The target is a helix-turn-helix domain-containing protein from Streptomyces.

Target sequence: MSREDENSENEERTVEQLIAEAEALRKRPSAPAEDLPTPEERKRVRKAYGLTQDGLAKLLKVHRITVSAWERGQYDPTGKSRDDYLVLFAHMKKEIGEEGAEA

Starting antibody Fv, each chain numbered sequentially: VH: QVQLVQSGAEVKKPGASVKVSCKVSGYPFNGLYIHWVRQAPGKGLEWMGGFLPVLGIPIYAQKFQGRVTMTEDTSTDTAYMELSSLRSEDTAVYYCATEPVYDTDDGREDPWGRGTLVTVSS VL: QSALTQPPSASGSPGQSVTISCTGTSSDVEDYNYVSWYQQHPGKAPKLMIYEDSKRASGVPDRFSGSKSGNTASLTVSGLQAEDEADYYCSSTDENTDETVFGTGTKVTVL

Folding the sequences together gives this model.
């Protein structure tokens, strides 16, 4: 999806996007941990983007303590939370000028 | 509506332990974050720790590290707080309190239990 | 250790307004996530009044309002009534320790 499509639609997900997300979840119930940024990078990028743990938790519909556990390396995001988190993380990294940078 | 029923008052001697229970009803137990807060007579609120059942994570206030254990029994939707090596300054009302893990459409109440008085005296 | 400082007391006559401050001691505003406010009458458990800085809990009258600016949160009680005489506590979470922190408490007296 192009940047212009994202801006012009500014709407709920399409059926095609829902199917794409379902296919990603089907492939990812045991996705390798190396797809995730390190706990230290999770915290650094969020703070650099300017989002509080409460703010991120609200977006992901989890408790703040869950986000804190991810950023301390106590747990990794899994299932739907993992997929949504990776989308948000990529966005945050792009906005702080690190698009394509290695974690 | 969430309801919290705490165990009854206790009198303990210094050096003993106390285990306070908090039975939760009217809301999914794994949908809540459970706080334990105490209040000594005439004093303010003091957070002791919290427990997130969905992840099984206890968070203990540094002041109570090594003396407090927070556990749960999902078969009875009951949270527990155990405080060991009791001293007279541990005399307080002990509260459990909840907050929802997920956003709700209808604002929050976040109820507290009525409190459990623990008296520590020689 | 983070601490939330409140004035020890505040007072007003019926119908007036009282504002209670809650100031963090951390050097980083991001360490102060959402602020909640609790009311406690003598011998009773605390009751949630405000959450997420400014949202009123269920059944709380609109004369209670919360706000946050920088490292300071405020609770304003307008149109004071006798039943508003109570202790008030702010609360937040320290991101560095994951501890919930209560403010030092403010006794509100209705004159």
């Amino acid at each position: 999806m192009s940047r212009e499509d994202e801006n012009s639609e500014n709407e709920e997900r399409t059926v095609e996007q829902l199917i794409a997300e379902a296919e990603a979840l089907r492939k990812r119930p045991s996705a390798p941990a190396e797809d995730l940024p390190t706990p230290e990078e999770r915290k650094r990028v969020r703070k650099a983007y300017g989002l509080t743990q409460d703010g991120l938790a609200k977006l992901l519909k989890v408790h703040r303590i869950t986000v804190s556990a991810w950023e301390r390396g106590q747990y990794d995001p899994t299932g739907k939370s993992r997929d949504d988190y990776l989308v948000l993380f990529a966005h945050m990294k792009k906005e702080i000028g690190e698009e394509g940078a290695e974690a | 509506q969430v309801q919290l029923v705490q165990s009854g008052a206790e009198v303990k001697k210094p050096g003993a332990s106390v285990k306070v229970s908090c039975k939760v009803s009217g809301y999914p137990f794994n949908g809540l974050y459970i706080h334990w807060v105490r209040q000594a007579p005439g004093k303010g609120l003091e957070w002791m720790g919290g427990f997130l059942p969905v992840l099984g994570i206890p968070i203990y206030a540094q002041k109570f590290q090594g003396r407090v254990t927070m556990t749960e029994d999902t078969s009875t939707d009951t949270a527990y707080m155990e405080l060991s090596s009791l001293r007279s300054e541990d005399t307080a009302v002990y509260y459990c309190a909840t907050e929802p893990v997920y956003d709700t459409d209808d604002g929050r109440e976040d109820p507290w239990g009525r409190g459990t008085l623990v008296t520590v005296s020689s | 250790q983070s601490a939330l400082t409140q004035p020890p007391s505040a007072s007003g006559s019926p119908g007036q307004s009282v504002t209670i401050s809650c100031t963090g001691t951390s050097s980083d505003v991001e360490d102060y996530n959402y602020v909640s406010w609790y009311q406690q009458h003598p011998g009773k458990a605390p009751k949630l009044m405000i959450y997420e800085d400014s949202k009123r809990a269920s059944g709380v009258p609109d004369r209670f309002s919360g706000s946050k600016s920088g490292n300071t949160a405020s609770l304003t009680v307008s149109g004071l009534q006798a039943e508003d005489e109570a202790d008030y506590y702010c609360s937040s979470t320290d991101e560095n320790t994951d501890e919930t922190v209560f403010g030092t408490g403010t006794k509100v007296t209705v004159l």

All structures and binding outcomes here are predicted; none has been measured.

The first mutant is heavy L52->F, and the predicted verdict is beneficial. This CDR-H2 position rests against target H63 and I65 with either side chain, so the ring may simply cover them better. The pose also shifts: heavy Y102 reaches target L18 and I19, while light E30 loses its salt bridge to target K47. The mutant becomes the incumbent.

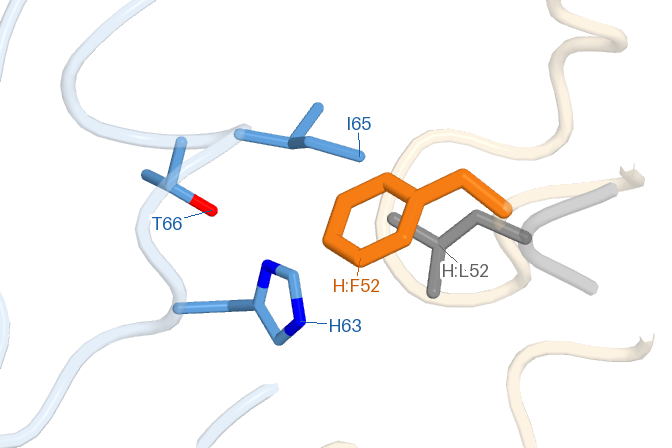
Heavy L52->F beside target H63, I65 and T66, with the old binder laid onto the new pose (old side chain gray, new orange, target blue). Each close-up shows one of several predicted models, with close polar atoms joined by dashes; the discussion ignores those that don't recur across predictions.

As a result of light E95->L + T97->Y, predicted affinity decreases sharply. In CDR-L3, E95 forms a salt bridge with target R46 and lies against Q53, whereas T97 only grazes target R72. The mutant cannot be placed reliably on the target and is dropped. Losing the charge pair is a plausible cause, but the two changes are not separated.

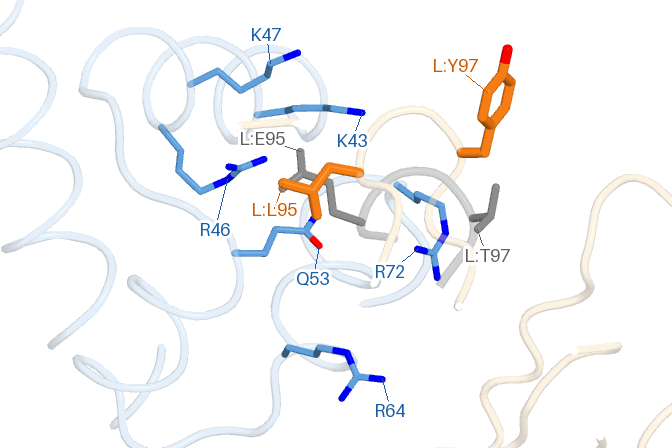
Light E95->L + T97->Y near target K43, R46, K47, Q53, R64 and R72.

The heavy F52->G mutant, modelled with the target, is seemingly a weaker binder. Glycine has no side chain to lay against target H63 and I65. In the shifted pose, heavy V54 and L55 meet target T66 and I65 respectively, apparently without making up for the ring. F52 stays.

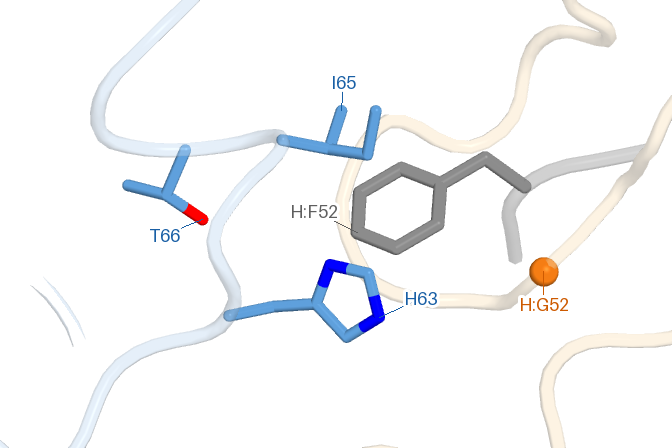
Heavy F52->G with target H63, I65 and T66.

For heavy Y102->A, the computed verdict is inconsequential. The CDR-H3 tyrosine lies against target L18, I19 and A22, and alanine keeps none of these contacts. The binder moves, bringing heavy L55 onto target I65 and light T93 against target R64. Either these compensate or the tyrosine's patch contributes little. The incumbent stands.

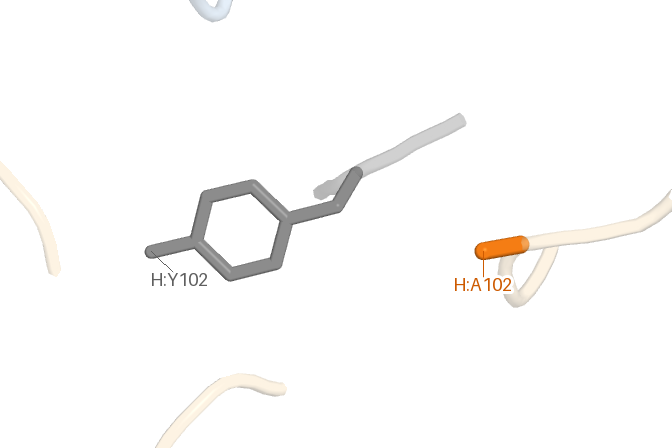
Heavy Y102->A, with the old binder laid onto the new pose.

With light Y34->N, expected affinity falls steeply. This CDR-L1 tyrosine presses against target D54 and makes a backbone hydrogen bond to it. With asparagine, no dependable binding arrangement emerges, suggesting that a small amide cannot replace the aromatic bulk. Y34 is retained.

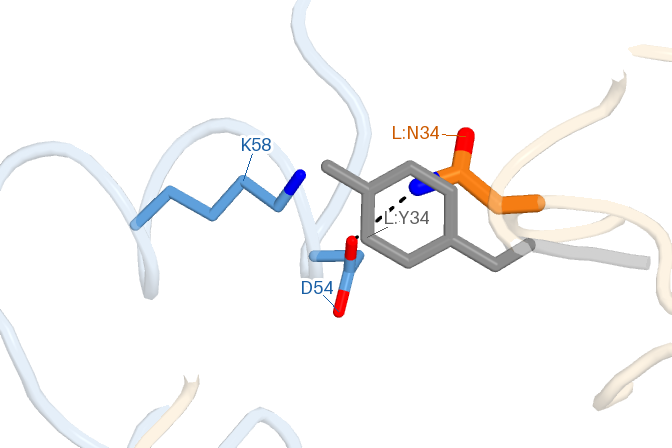
Light Y34->N beside target D54 and K58.

Modelled in complex, heavy Y102->K seems no different as a binder. Like alanine, lysine gives up target L18, I19 and A22, and the same replacement contacts appear. Heavy D103 also loses its salt bridge to target K58. The tyrosine looks dispensable, though it remains in the incumbent.

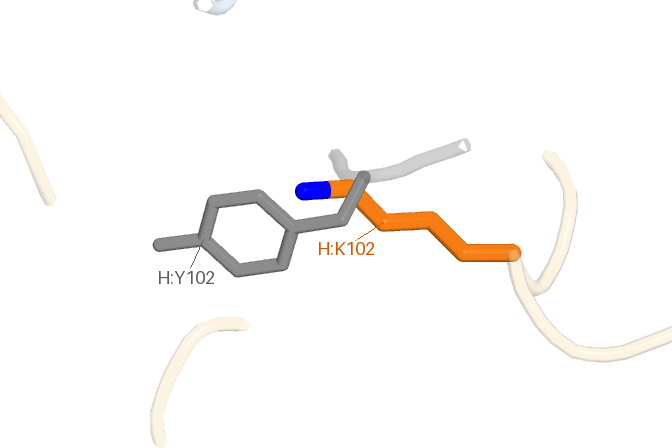
Heavy Y102->K, with the old binder superimposed on the new pose.

The prediction for light D94->N is detrimental. The CDR-L3 aspartate only brushes target R64; asparagine has no lasting contact, and heavy I59 comes away from target I65. A negative charge near the arginine may help even without a salt bridge. The change is set aside.

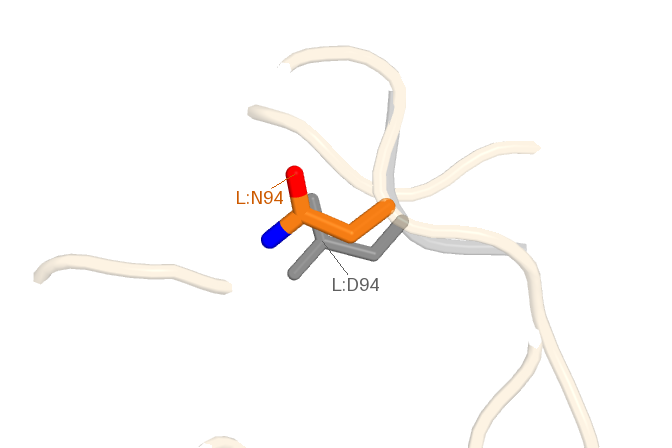
Close-up of light D94->N.

Following heavy L55->D + T104->S, predicted affinity decreases. In CDR-H2, leucine's packing against target Y75 dwindles to a glancing touch, and in CDR-H3, serine loses threonine's contact with target V15. The pose shifts, and light N96 loses a backbone hydrogen bond to target R72. Aspartate is probably a poor partner for an aromatic ring, but either change could be responsible. Neither is kept.

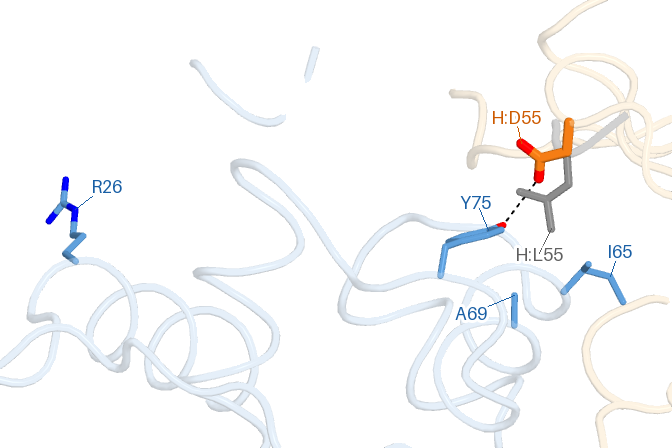
Heavy L55->D among target R26, I65, A69 and Y75.

The heavy Y33->R mutant is modelled as a far weaker binder. The CDR-H1 tyrosine sits against target H63, and with arginine the complex has no trustworthy pose. A flexible cation likely fits poorly where a ring meets histidine, especially on so basic a surface. Y33 stays.

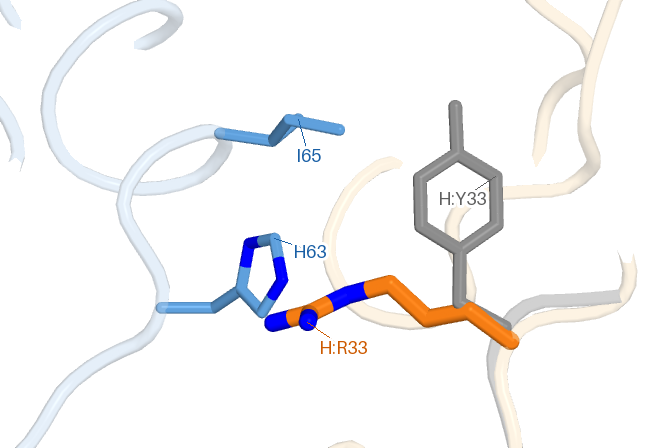
Heavy Y33->R laid onto the earlier design's pose, with target H63 and I65.

For light T93->S, the predicted verdict is beneficial. Threonine in this CDR-L3 position hydrogen-bonds to target R64, while serine nestles against the same arginine. Removing a methyl group may allow a closer fit, although the contacts do not settle this. The mutant is the new incumbent.

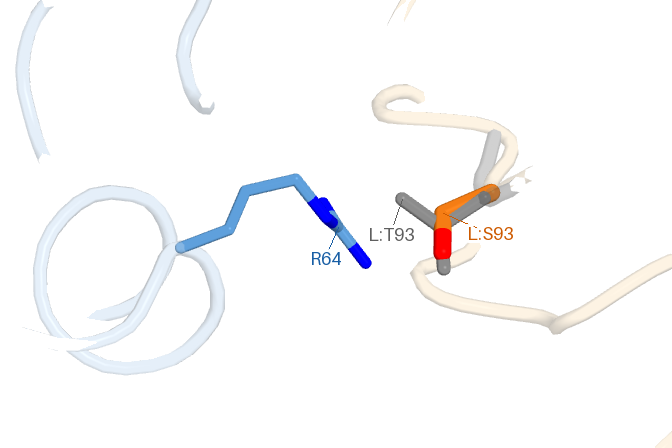
Light T93->S next to target R64.

As a result of light E30->S, computed affinity drops greatly, and the binder finds no reliable placement. In the incumbent, this CDR-L1 glutamate merely skims target T52, which does not explain so large a loss. It pairs with target K47 in the starting design, so attraction to that basic region may matter. E30 is kept.

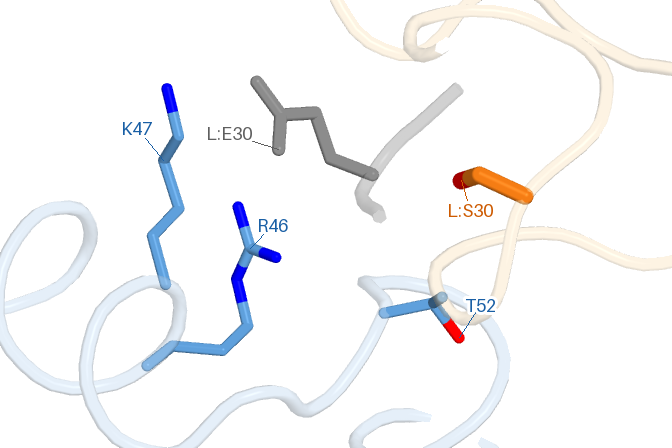
Light E30->S laid onto the earlier design's pose, with target R46, K47 and T52.

The light Y32->L mutant, modelled with the target, is seemingly a stronger binder. Both side chains make only marginal contact with target T52, so the benefit is probably indirect. Its CDR-L1 neighbour N33 gains a hydrogen bond to the backbone of target Q53, and heavy Y102 meets target A22 and hydrogen-bonds to E23. Light L32 joins the incumbent.

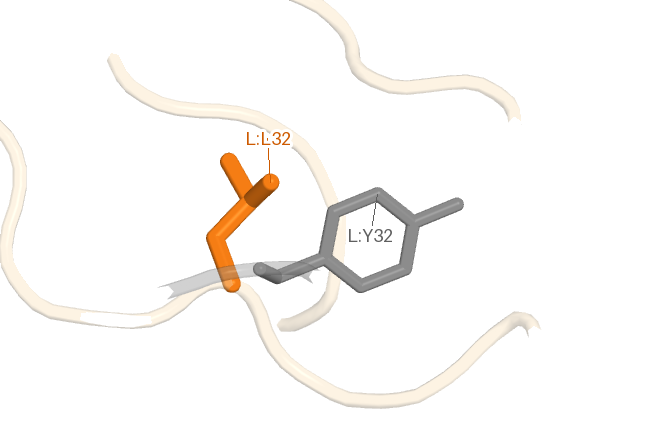
Close-up of light Y32->L.

The computed verdict on heavy F52->I is strongly detrimental. Isoleucine holds on to target I65 but loses H63, and heavy V101 leaves that histidine too. Light E95 also loses a salt bridge to target K47. Leucine and phenylalanine both span target H63 and I65, whereas glycine and isoleucine do not, which suggests that reaching both matters. F52 remains.

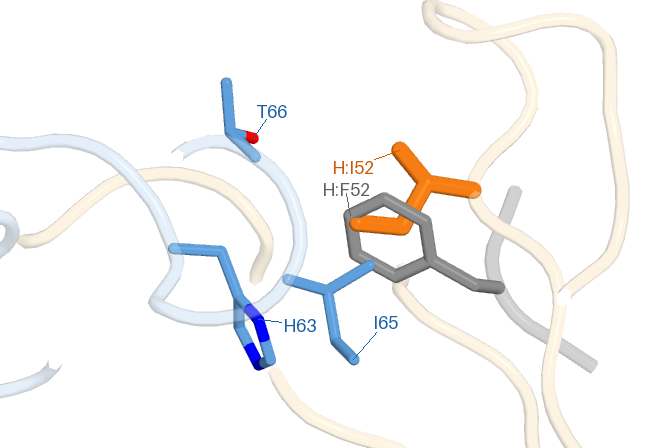
Heavy F52->I with target H63, I65 and T66.

With heavy G31->K, predicted affinity decreases. The CDR-H1 glycine just reaches target I19, and lysine finds no stable partner. Nearby, heavy Y27 and P28 lose target V15, and P28 also loses target E16, perhaps because the loop rearranges to accommodate a long side chain. The incumbent is unchanged.

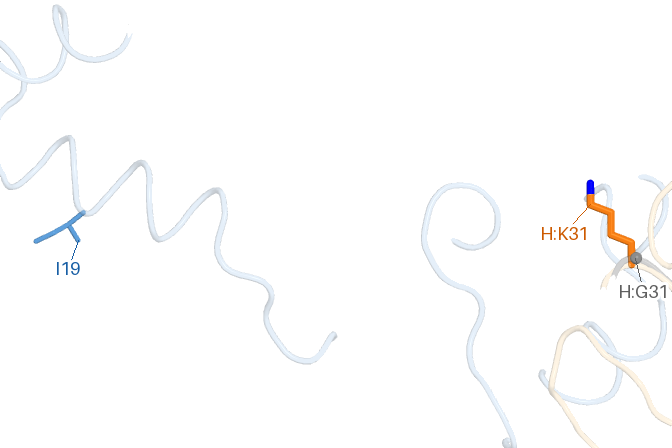
Heavy G31->K near target I19.

In the modelled complex, light Y34->S appears a much weaker binder. Serine preserves both the packing and the backbone hydrogen bond with target D54, so the local contacts do not account for the result. Elsewhere, heavy Y102 parts from target E23 and light E95 from target K47. Together with the asparagine mutant, this points to a need for the large ring, which is retained.

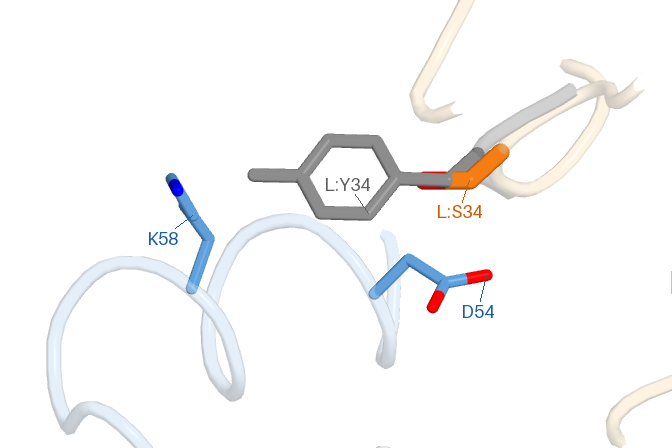
Light Y34->S beside target D54 and K58.

For heavy G56->N + P58->R, the predicted verdict is beneficial. Neither CDR-H2 position steadily touches the target before or after. However, heavy L55 gains contact with target T66 and a backbone hydrogen bond to Y75, and heavy Y33 reaches target I65, while heavy Y27 and P28 leave the patch around target V15. Replacing glycine and proline may reshape the loop, though neither change can be credited alone. Both are carried forward.

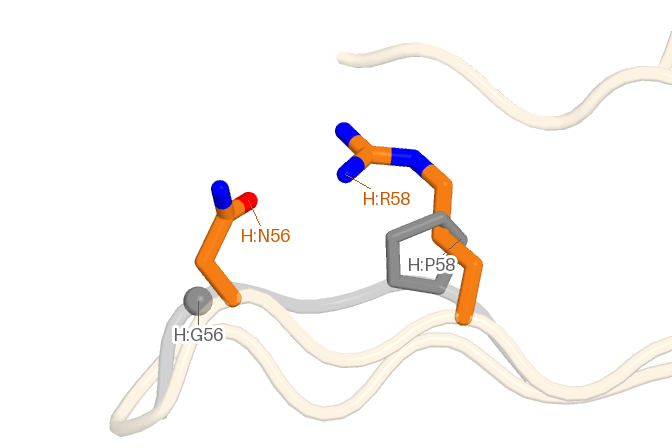
Close-up of heavy G56->N + P58->R.

The best design overall carries heavy L52->F + G56->N + P58->R and light Y32->L + T93->S. It is predicted to bind far better than the start, with a confidently modelled interface.

Final sequence: VH: QVQLVQSGAEVKKPGASVKVSCKVSGYPFNGLYIHWVRQAPGKGLEWMGGFFPVLNIRIYAQKFQGRVTMTEDTSTDTAYMELSSLRSEDTAVYYCATEPVYDTDDGREDPWGRGTLVTVSS VL: QSALTQPPSASGSPGQSVTISCTGTSSDVEDLNYVSWYQQHPGKAPKLMIYEDSKRASGVPDRFSGSKSGNTASLTVSGLQAEDEADYYCSSSDENTDETVFGTGTKVTVL

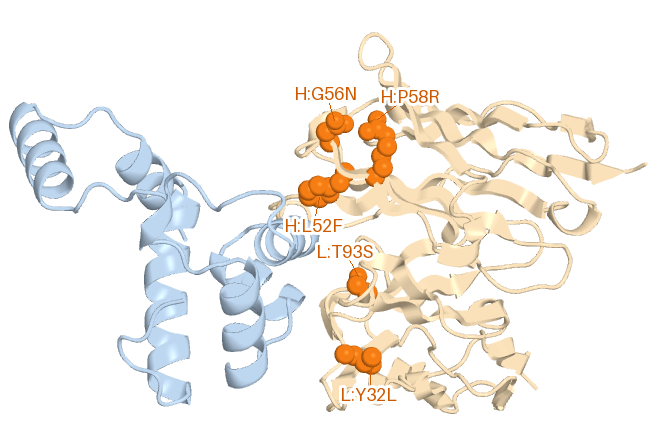
The final complex, with the target pale blue, the binder pale orange and side chains that differ from the start as orange spheres.

Against this target, the predictions favor aromatic rings at heavy 33 and 52 to cover target H63 and I65, with hydrophobic heavy L55 and I57 against target Y75. They also favor tyrosine at light 34 against target D54, and a small serine at light 93 beside target R64. Acidic side chains meet the surrounding basic surface: light E30 pairs with target K47, light E95 with R46, light D98 with R64 and R72, and light E52 and heavy D103 with K58, although the last three acids are never varied. Light L32 and the heavy N56 and R58 pair seem to help indirectly, and heavy 102 tolerates alanine or lysine. The predictions argue against removing acids from CDR-L1 and CDR-L3, shrinking light Y34, putting positive charge at heavy 31 or 33, or giving heavy 52 a side chain that misses target H63.